Changing the interface of a minibinder against a Rhizophagus HMG box protein

The target is an HMG box domain-containing protein from Rhizophagus.

Target sequence: MNININDINDDVDALNQEIANGPPLFPAPNIIPELITAQFTRRKCSRGKRRINGYGLFKLFIISQTSANSRVAINKVAGDLWNSATPDNKQEYINLCSQIN

Starting binder sequence: MSEKEKIIKVLKEVIEEYDEDEDEAQRGIIAQDFLEAVLLKANTLEEAVKYLQSLLKKAENKEPDPLLNFQEEDYEDQAEVAEEFIKELKKALQ

In silico complex, binder last:
Amino acid sequence: MNININDINDDVDALNQEIANGPPLFPAPNIIPELITAQFTRRKCSRGKRRINGYGLFKLFIISQTSANSRVAINKVAGDLWNSATPDNKQEYINLCSQIN
Amino acid sequence: MSEKEKIIKVLKEVIEEYDEDEDEAQRGIIAQDFLEAVLLKANTLEEAVKYLQSLLKKAENKEPDPLLNFQEEDYEDQAEVAEEFIKELKKALQ
Repeated sequence: MNININDINDDVDALNQEIANGPPLFPAPNIIPELITAQFTRRKCSRGKRRINGYGLFKLFIISQTSANSRVAINKVAGDLWNSATPDNKQEYINLCSQIN
Repeated sequence: MSEKEKIIKVLKEVIEEYDEDEDEAQRGIIAQDFLEAVLLKANTLEEAVKYLQSLLKKAENKEPDPLLNFQEEDYEDQAEVAEEFIKELKKALQ
């Protein structure tokens, strides 16, 4: 199974459209901890996650809002949005990590 | 068992160890991302090791990867995940 950048670009475009049509990524929504816990508790450990960083939480929120199954596309989109976010916007997710951790 | 199935078996065991330790949640997230990228880039265990070695070098040098879009917050954990994946895949090659 091989991937090329053109296939990734199509997935990226679809993901950006889903994000634009969904709730805003900033400010951080109050329900992120519940959504993220559901993603991780699909395994047997039901306790909340520890030592997640702000970017990790941001990425999991994007995963929870979309139907995309390509982590490569999610990494491209989330990374670019995180890199363009203001320090204050990043801090919102970092502060939420302190509540979860 | 196909080569891809072997890669999945080996690397999912590492992911499960990360997921069982609540202090390792960030590495578990990174390991899931690495598993998908490995399966897209490699068809054999040897190719998986080579690709992960390139990811390890990028993480150690703080260089971006176009597939994984490394962020500065994650470089240390990315290097550790890559090292662990390489180690377990090399055991499977013996």

All structures and mutation effects here come from computation, not from experiment.

The first variant makes D23Q in a binder loop, where the aspartate rests against target R51. The mutation is predicted to be neutral, and the starting sequence remains the working design. Glutamine only grazes target S46, K49 and R51, suggesting that the negative charge contributes little here.

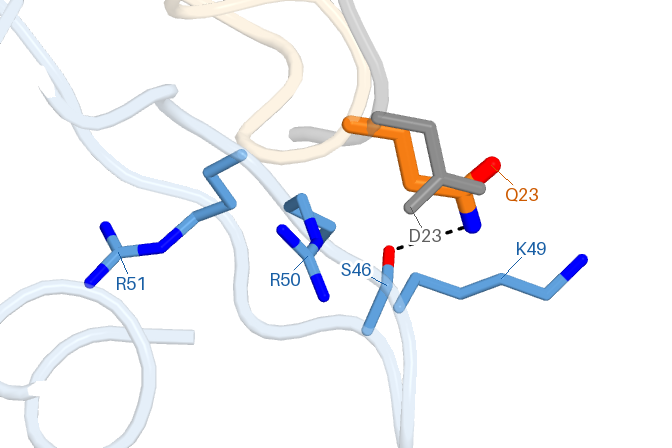
D23Q near target S46, K49, R50 and R51, with the old side chain gray, the new one orange and target residues blue. Here and below, any dashes link polar atoms that lie close in one sampled model; some don't hold up in repeat predictions, and the text doesn't count them.

Next come I29L and T33's introduction by D33T, both in helix 2. I29 touches target I52 and L60, while D33 forms salt bridges with target K59 and R71. The pair is predicted to be strongly beneficial and enters the working design. The binder shifts, setting L29 against target G56 and L60, and T33 against R71, V72 and N75. Closer packing may outweigh the lost salt bridges, though neither mutation can be credited alone.

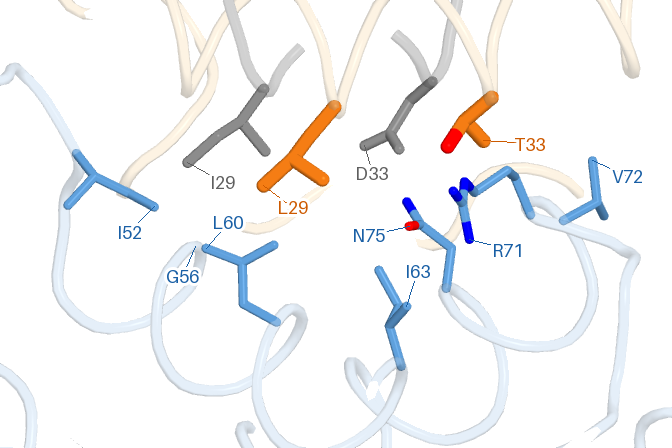
I29L and D33T among target I52, G56, L60, R71, V72 and N75.

Q71N shortens a binder loop residue that now lies against target Y55, G79 and W82. This is a much poorer predicted binder. Asparagine retains only Y55, probably because the same amide on a shorter stem cannot span the aromatic patch.

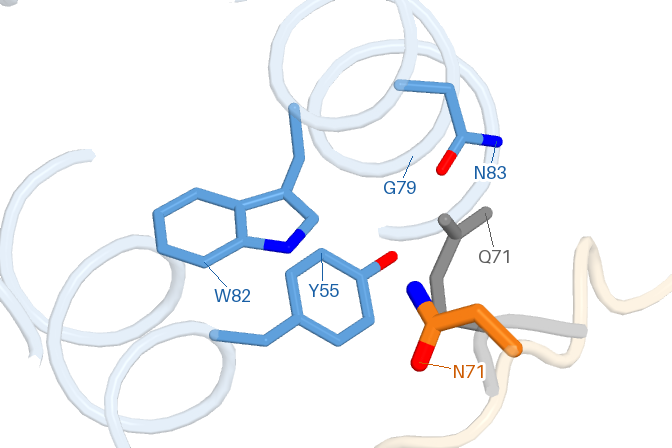
Q71N beside target Y55, G79 and W82.

D23G removes a loop side chain that, in the working design, makes a salt bridge to target R47 and hydrogen bonds to its backbone. The change is predicted to be helpful and is kept. Glycine bonds to R47 through its own backbone, and its flexibility may let the loop settle more comfortably.

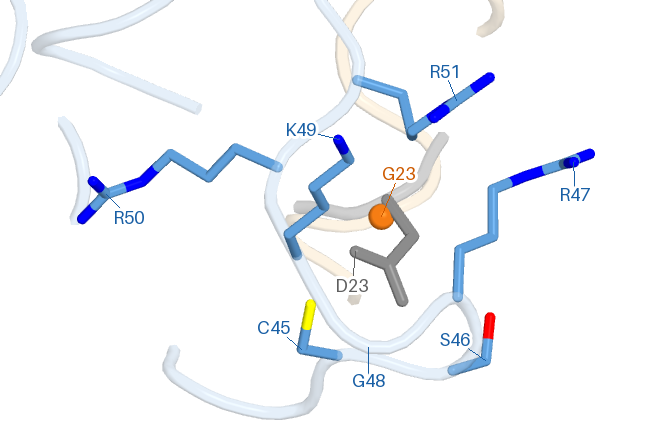
D23G along the target loop from C45 to R51.

Q71N is now paired with D74H in helix 4. Q71 covers target Y55, G79 and W82, while D74 hydrogen bonds to target N53 and pairs with the charge of K59. The variant is predicted to be severely deleterious. No reliable binding arrangement emerges, so its contacts cannot be interpreted, and the histidine's effect cannot be separated from that of Q71N.

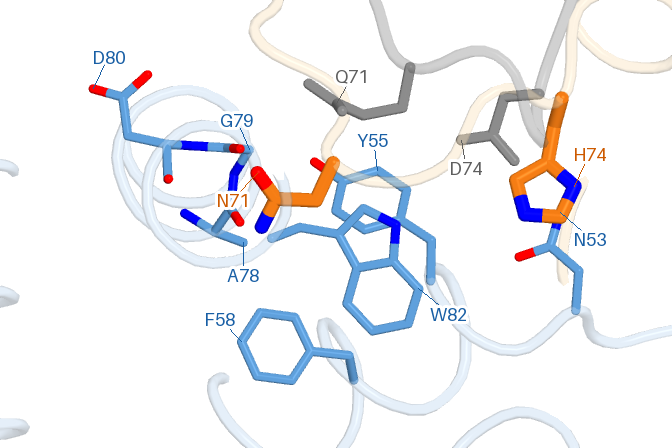
Q71N and D74H laid onto the earlier design's pose, near target N53, Y55, G79 and W82.

E22T and G23Q alter the end of helix 1 and the following loop. E22 touches target F40, R42 and C45 and forms a salt bridge with R50, while G23 bonds to target R47. Together they are predicted to be harmful. T22 makes just a backbone hydrogen bond to target R51, which Q23 brushes. Losing the glutamate's reach and charge, or the glycine's freedom, could be responsible.

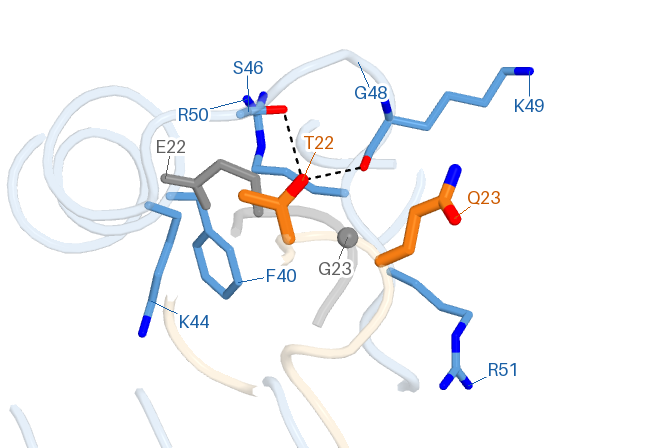
E22T and G23Q near target F40, K44, R50 and R51.

In helix 4, D74N changes the partner of target N53 and K59, and E80Y replaces a residue that scarcely reaches target R47. The result is a far poorer predicted binder. Neither new side chain holds a stable target contact. Losing the charge opposite K59 is a plausible cause, but the tyrosine may contribute.

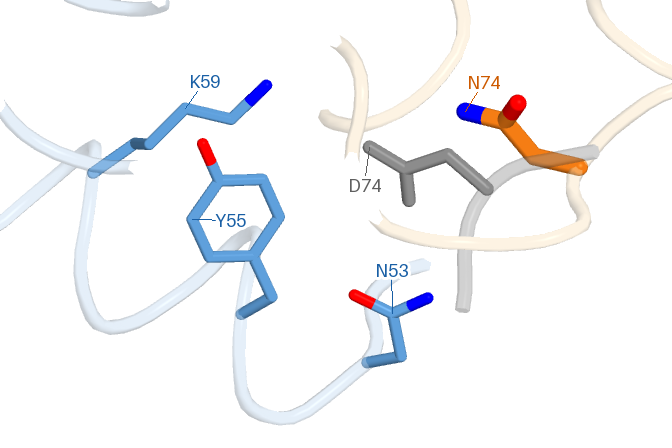
D74N with target N53, Y55 and K59.

E36Q neutralizes a helix 2 glutamate that sits against target I3, S70 and V72 and hydrogen bonds to S70 and the R71 backbone. It is predicted to be deleterious. Glutamine preserves these interactions and adds a bond to the V72 backbone, so the contacts do not explain the result. Perhaps the negative charge matters near target R71.

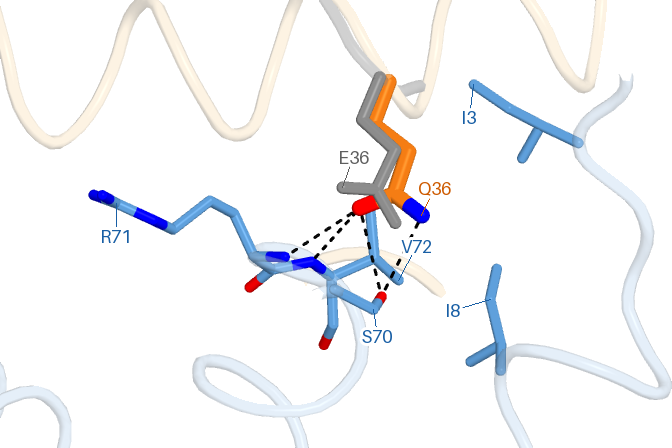
E36Q among target I3, S70, R71 and V72.

Also in helix 2, Q26N is combined with the reversion T33D. Q26 touches target I52 and bonds to the backbones of R51 and N53, while T33 meets target R71, V72 and N75. The combination makes a poorer predicted binder. N26 keeps only the backbone bond to R51, and D33 restores the salt bridges to target K59 and R71. These apparently do not repay the lost packing.

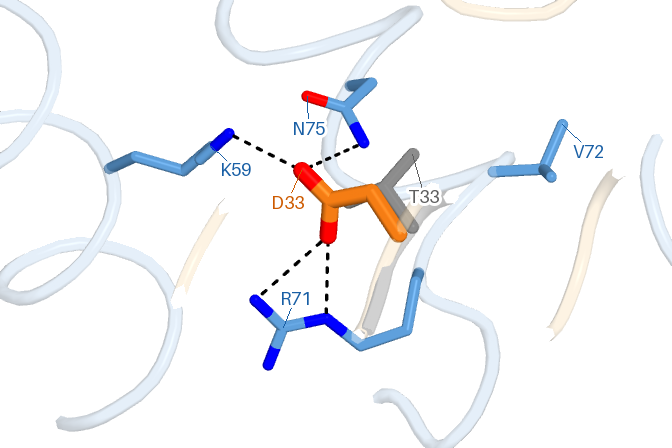
T33D facing target K59, R71, V72 and N75.

R27K changes a helix 2 arginine lying near the like charge of target R47, while Q71N again shortens the residue on target Y55, G79 and W82. This variant is predicted to be very harmful. K27 has no lasting target contact, and N71 reaches only Y55. Since Q71N was similarly costly alone, it probably accounts for much of the loss.

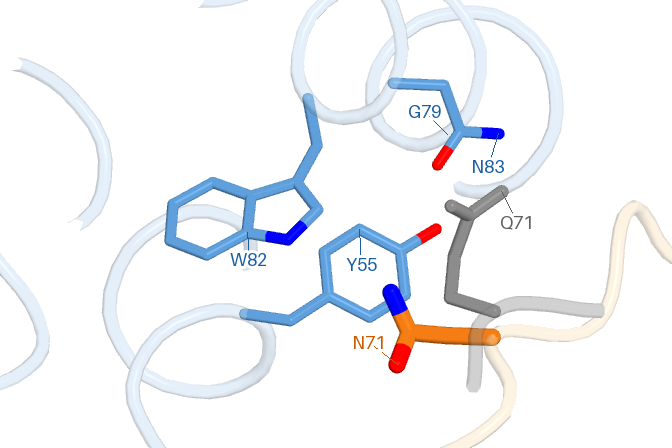
Q71N near target Y55, G79, W82 and N83.

At the start of helix 2, A25P replaces an alanine touching target F40. The mutation is predicted to be deleterious. Proline touches both F40 and I52 of the target, so lost packing at this position is not the explanation. Its rigid ring may constrain the neighboring backbone unfavorably.

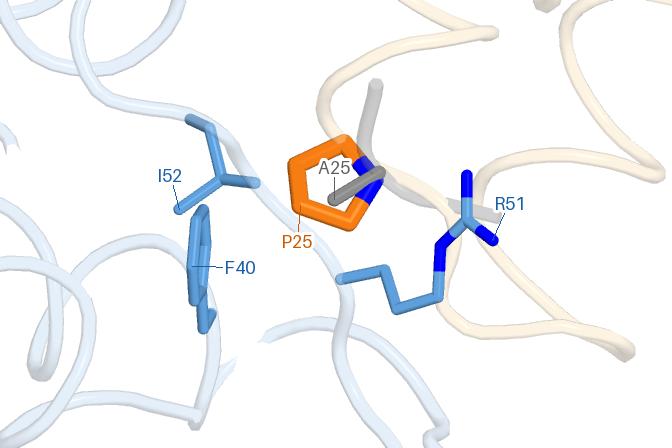
A25P beside target F40, R51 and I52.

G23Q returns alongside A37L in helix 2. The glycine's backbone bonds to target R47, and the alanine lightly brushes target V72. A much poorer predicted binder results. Q23 lies against target C45 and R51, and L37 against V72. The added bulk may disturb the fit at either site, despite the new contacts.

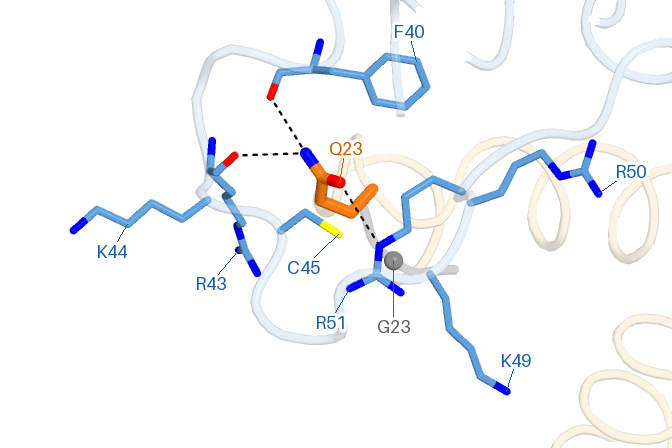
G23Q with target F40, C45, R50 and R51.

E24D and A25L sit where the loop enters helix 2. E24 forms a salt bridge with target R47, and A25 touches target F40. The pair is predicted to be beneficial and joins the working design. D24 now pairs with target R51, while L25 nestles among target F40, T41, I52 and L60 and makes a backbone hydrogen bond to R51. Leucine plausibly fills a hydrophobic patch as aspartate secures its edge, though their contributions are not isolated.

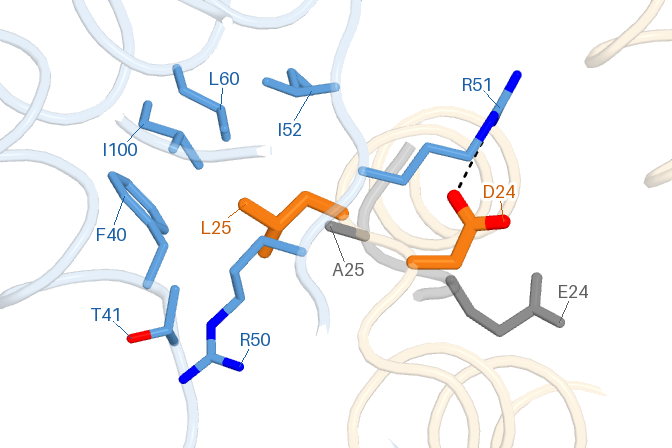
E24D and A25L among target F40, T41, R51, I52 and L60.

Farther along helix 2, E36D shortens the residue contacting target I3, S70, R71 and V72, and A37K replaces the alanine skimming V72. These mutations are predicted to be strongly deleterious. D36 keeps only R71, K37 leans on V72, and binder T33 loses its packing against both. Aspartate may be too short, and lysine may crowd the site or oppose the charge of R71.

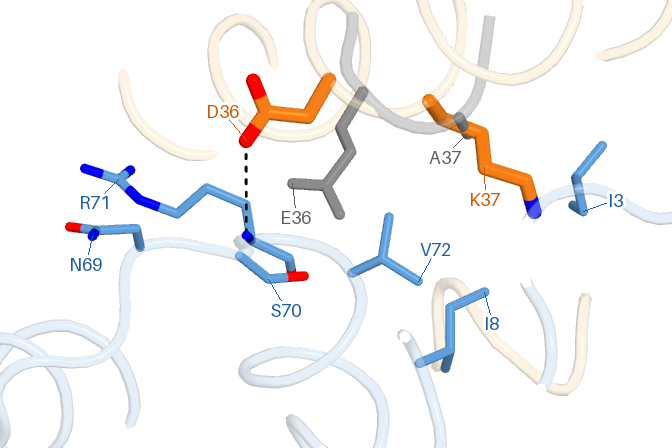
E36D and A37K near target I3, S70, R71 and V72.

Q26V is tried with T33D. Q26 now lies along target R51, I52 and N53, and T33 against target R71, V72 and N75. The variant is predicted to be harmful. Valine keeps the glutamine's partners, whereas D33 again trades packing on V72 for salt bridges to target K59 and R71. The repeated pattern casts suspicion on aspartate, although T33D is not tested alone.

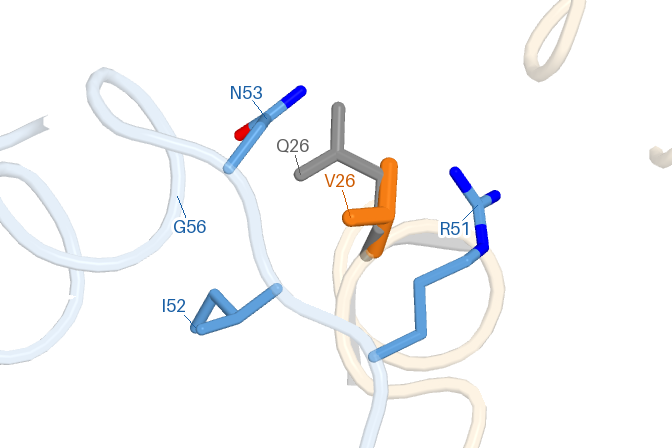
Q26V along target R51, I52, N53 and G56.

N69K changes a binder loop residue that touches target G79 and hydrogen bonds to D80 and the backbones of N75 and K76. It is predicted to be harmless but offers no clear gain, so the working design keeps N69. Lysine lies along the same residues and forms a salt bridge with D80, which may roughly offset the lost hydrogen bonds.

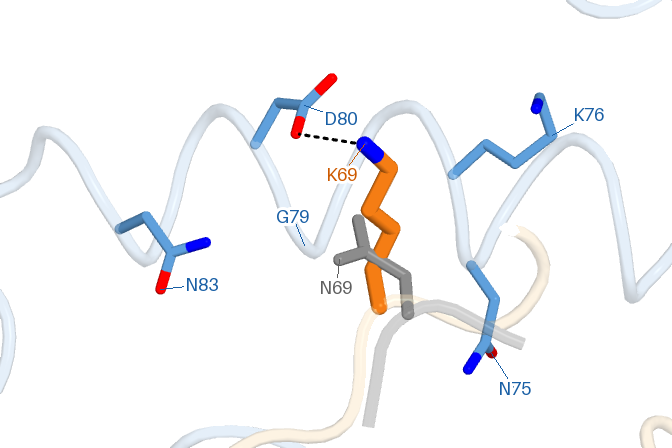
N69K beside target N75, K76, G79 and D80.

L25Q puts a polar group where leucine meets target F40, T41, I52 and L60, and Q71I puts a branched hydrocarbon where glutamine meets target Y55, G79 and W82. The pair is predicted to be highly deleterious. Both positions keep their partners, apart from T41, so the cause may lie in chemistry or shape. An amide is costly to bury among hydrophobic groups, and isoleucine may fit the aromatic patch less well.

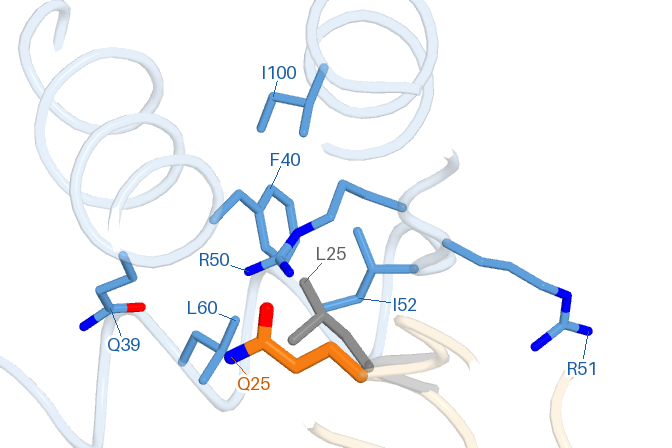
L25Q among target F40, R51, I52 and L60.

The best design overall carries D23G, E24D, A25L, I29L and D33T. It is a far better predicted binder than the start, with a confidently modelled interface.

Final binder sequence: MSEKEKIIKVLKEVIEEYDEDEGDLQRGLIAQTFLEAVLLKANTLEEAVKYLQSLLKKAENKEPDPLLNFQEEDYEDQAEVAEEFIKELKKALQ

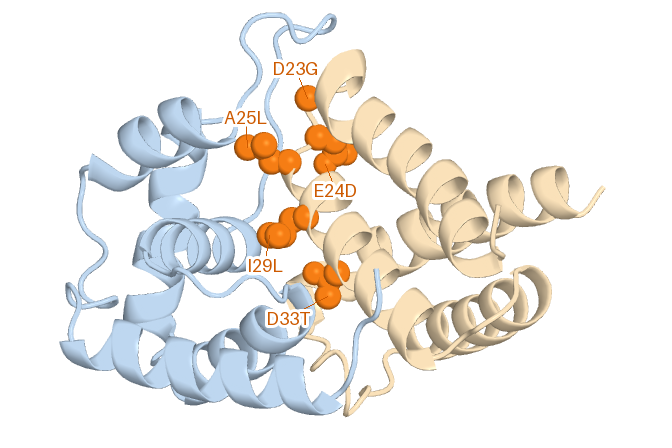
The final complex, with the target pale blue, the binder pale orange and side chains that differ from the start as orange spheres.

The predictions favor a binder whose helix 2 provides close packing: leucines at 25 and 29 over the target's F40, I52 and L60 patch, and threonine at 33 against target V72. Just before that helix, they favor a flexible glycine at 23 and an aspartate at 24 beside target R51. Around this core, reach and charge appear to matter, with glutamine at 26 along target I52, glutamate at 36 by target S70, glutamine at 71 across target Y55 and W82, and aspartate at 74 facing target N53 and K59. Position 69 accepts asparagine or lysine.

Single mutations argue against shortening binder Q71, neutralizing E36 or placing proline at 25. Paired mutations, less conclusively, argue against a polar residue at 25, shorter side chains at 26 and 36, aspartate at 33, bulk at 23 or 37, and loss of the charge at 74. Although this target surface is rich in positive charge, the predictions favor acidic residues only where they also fit.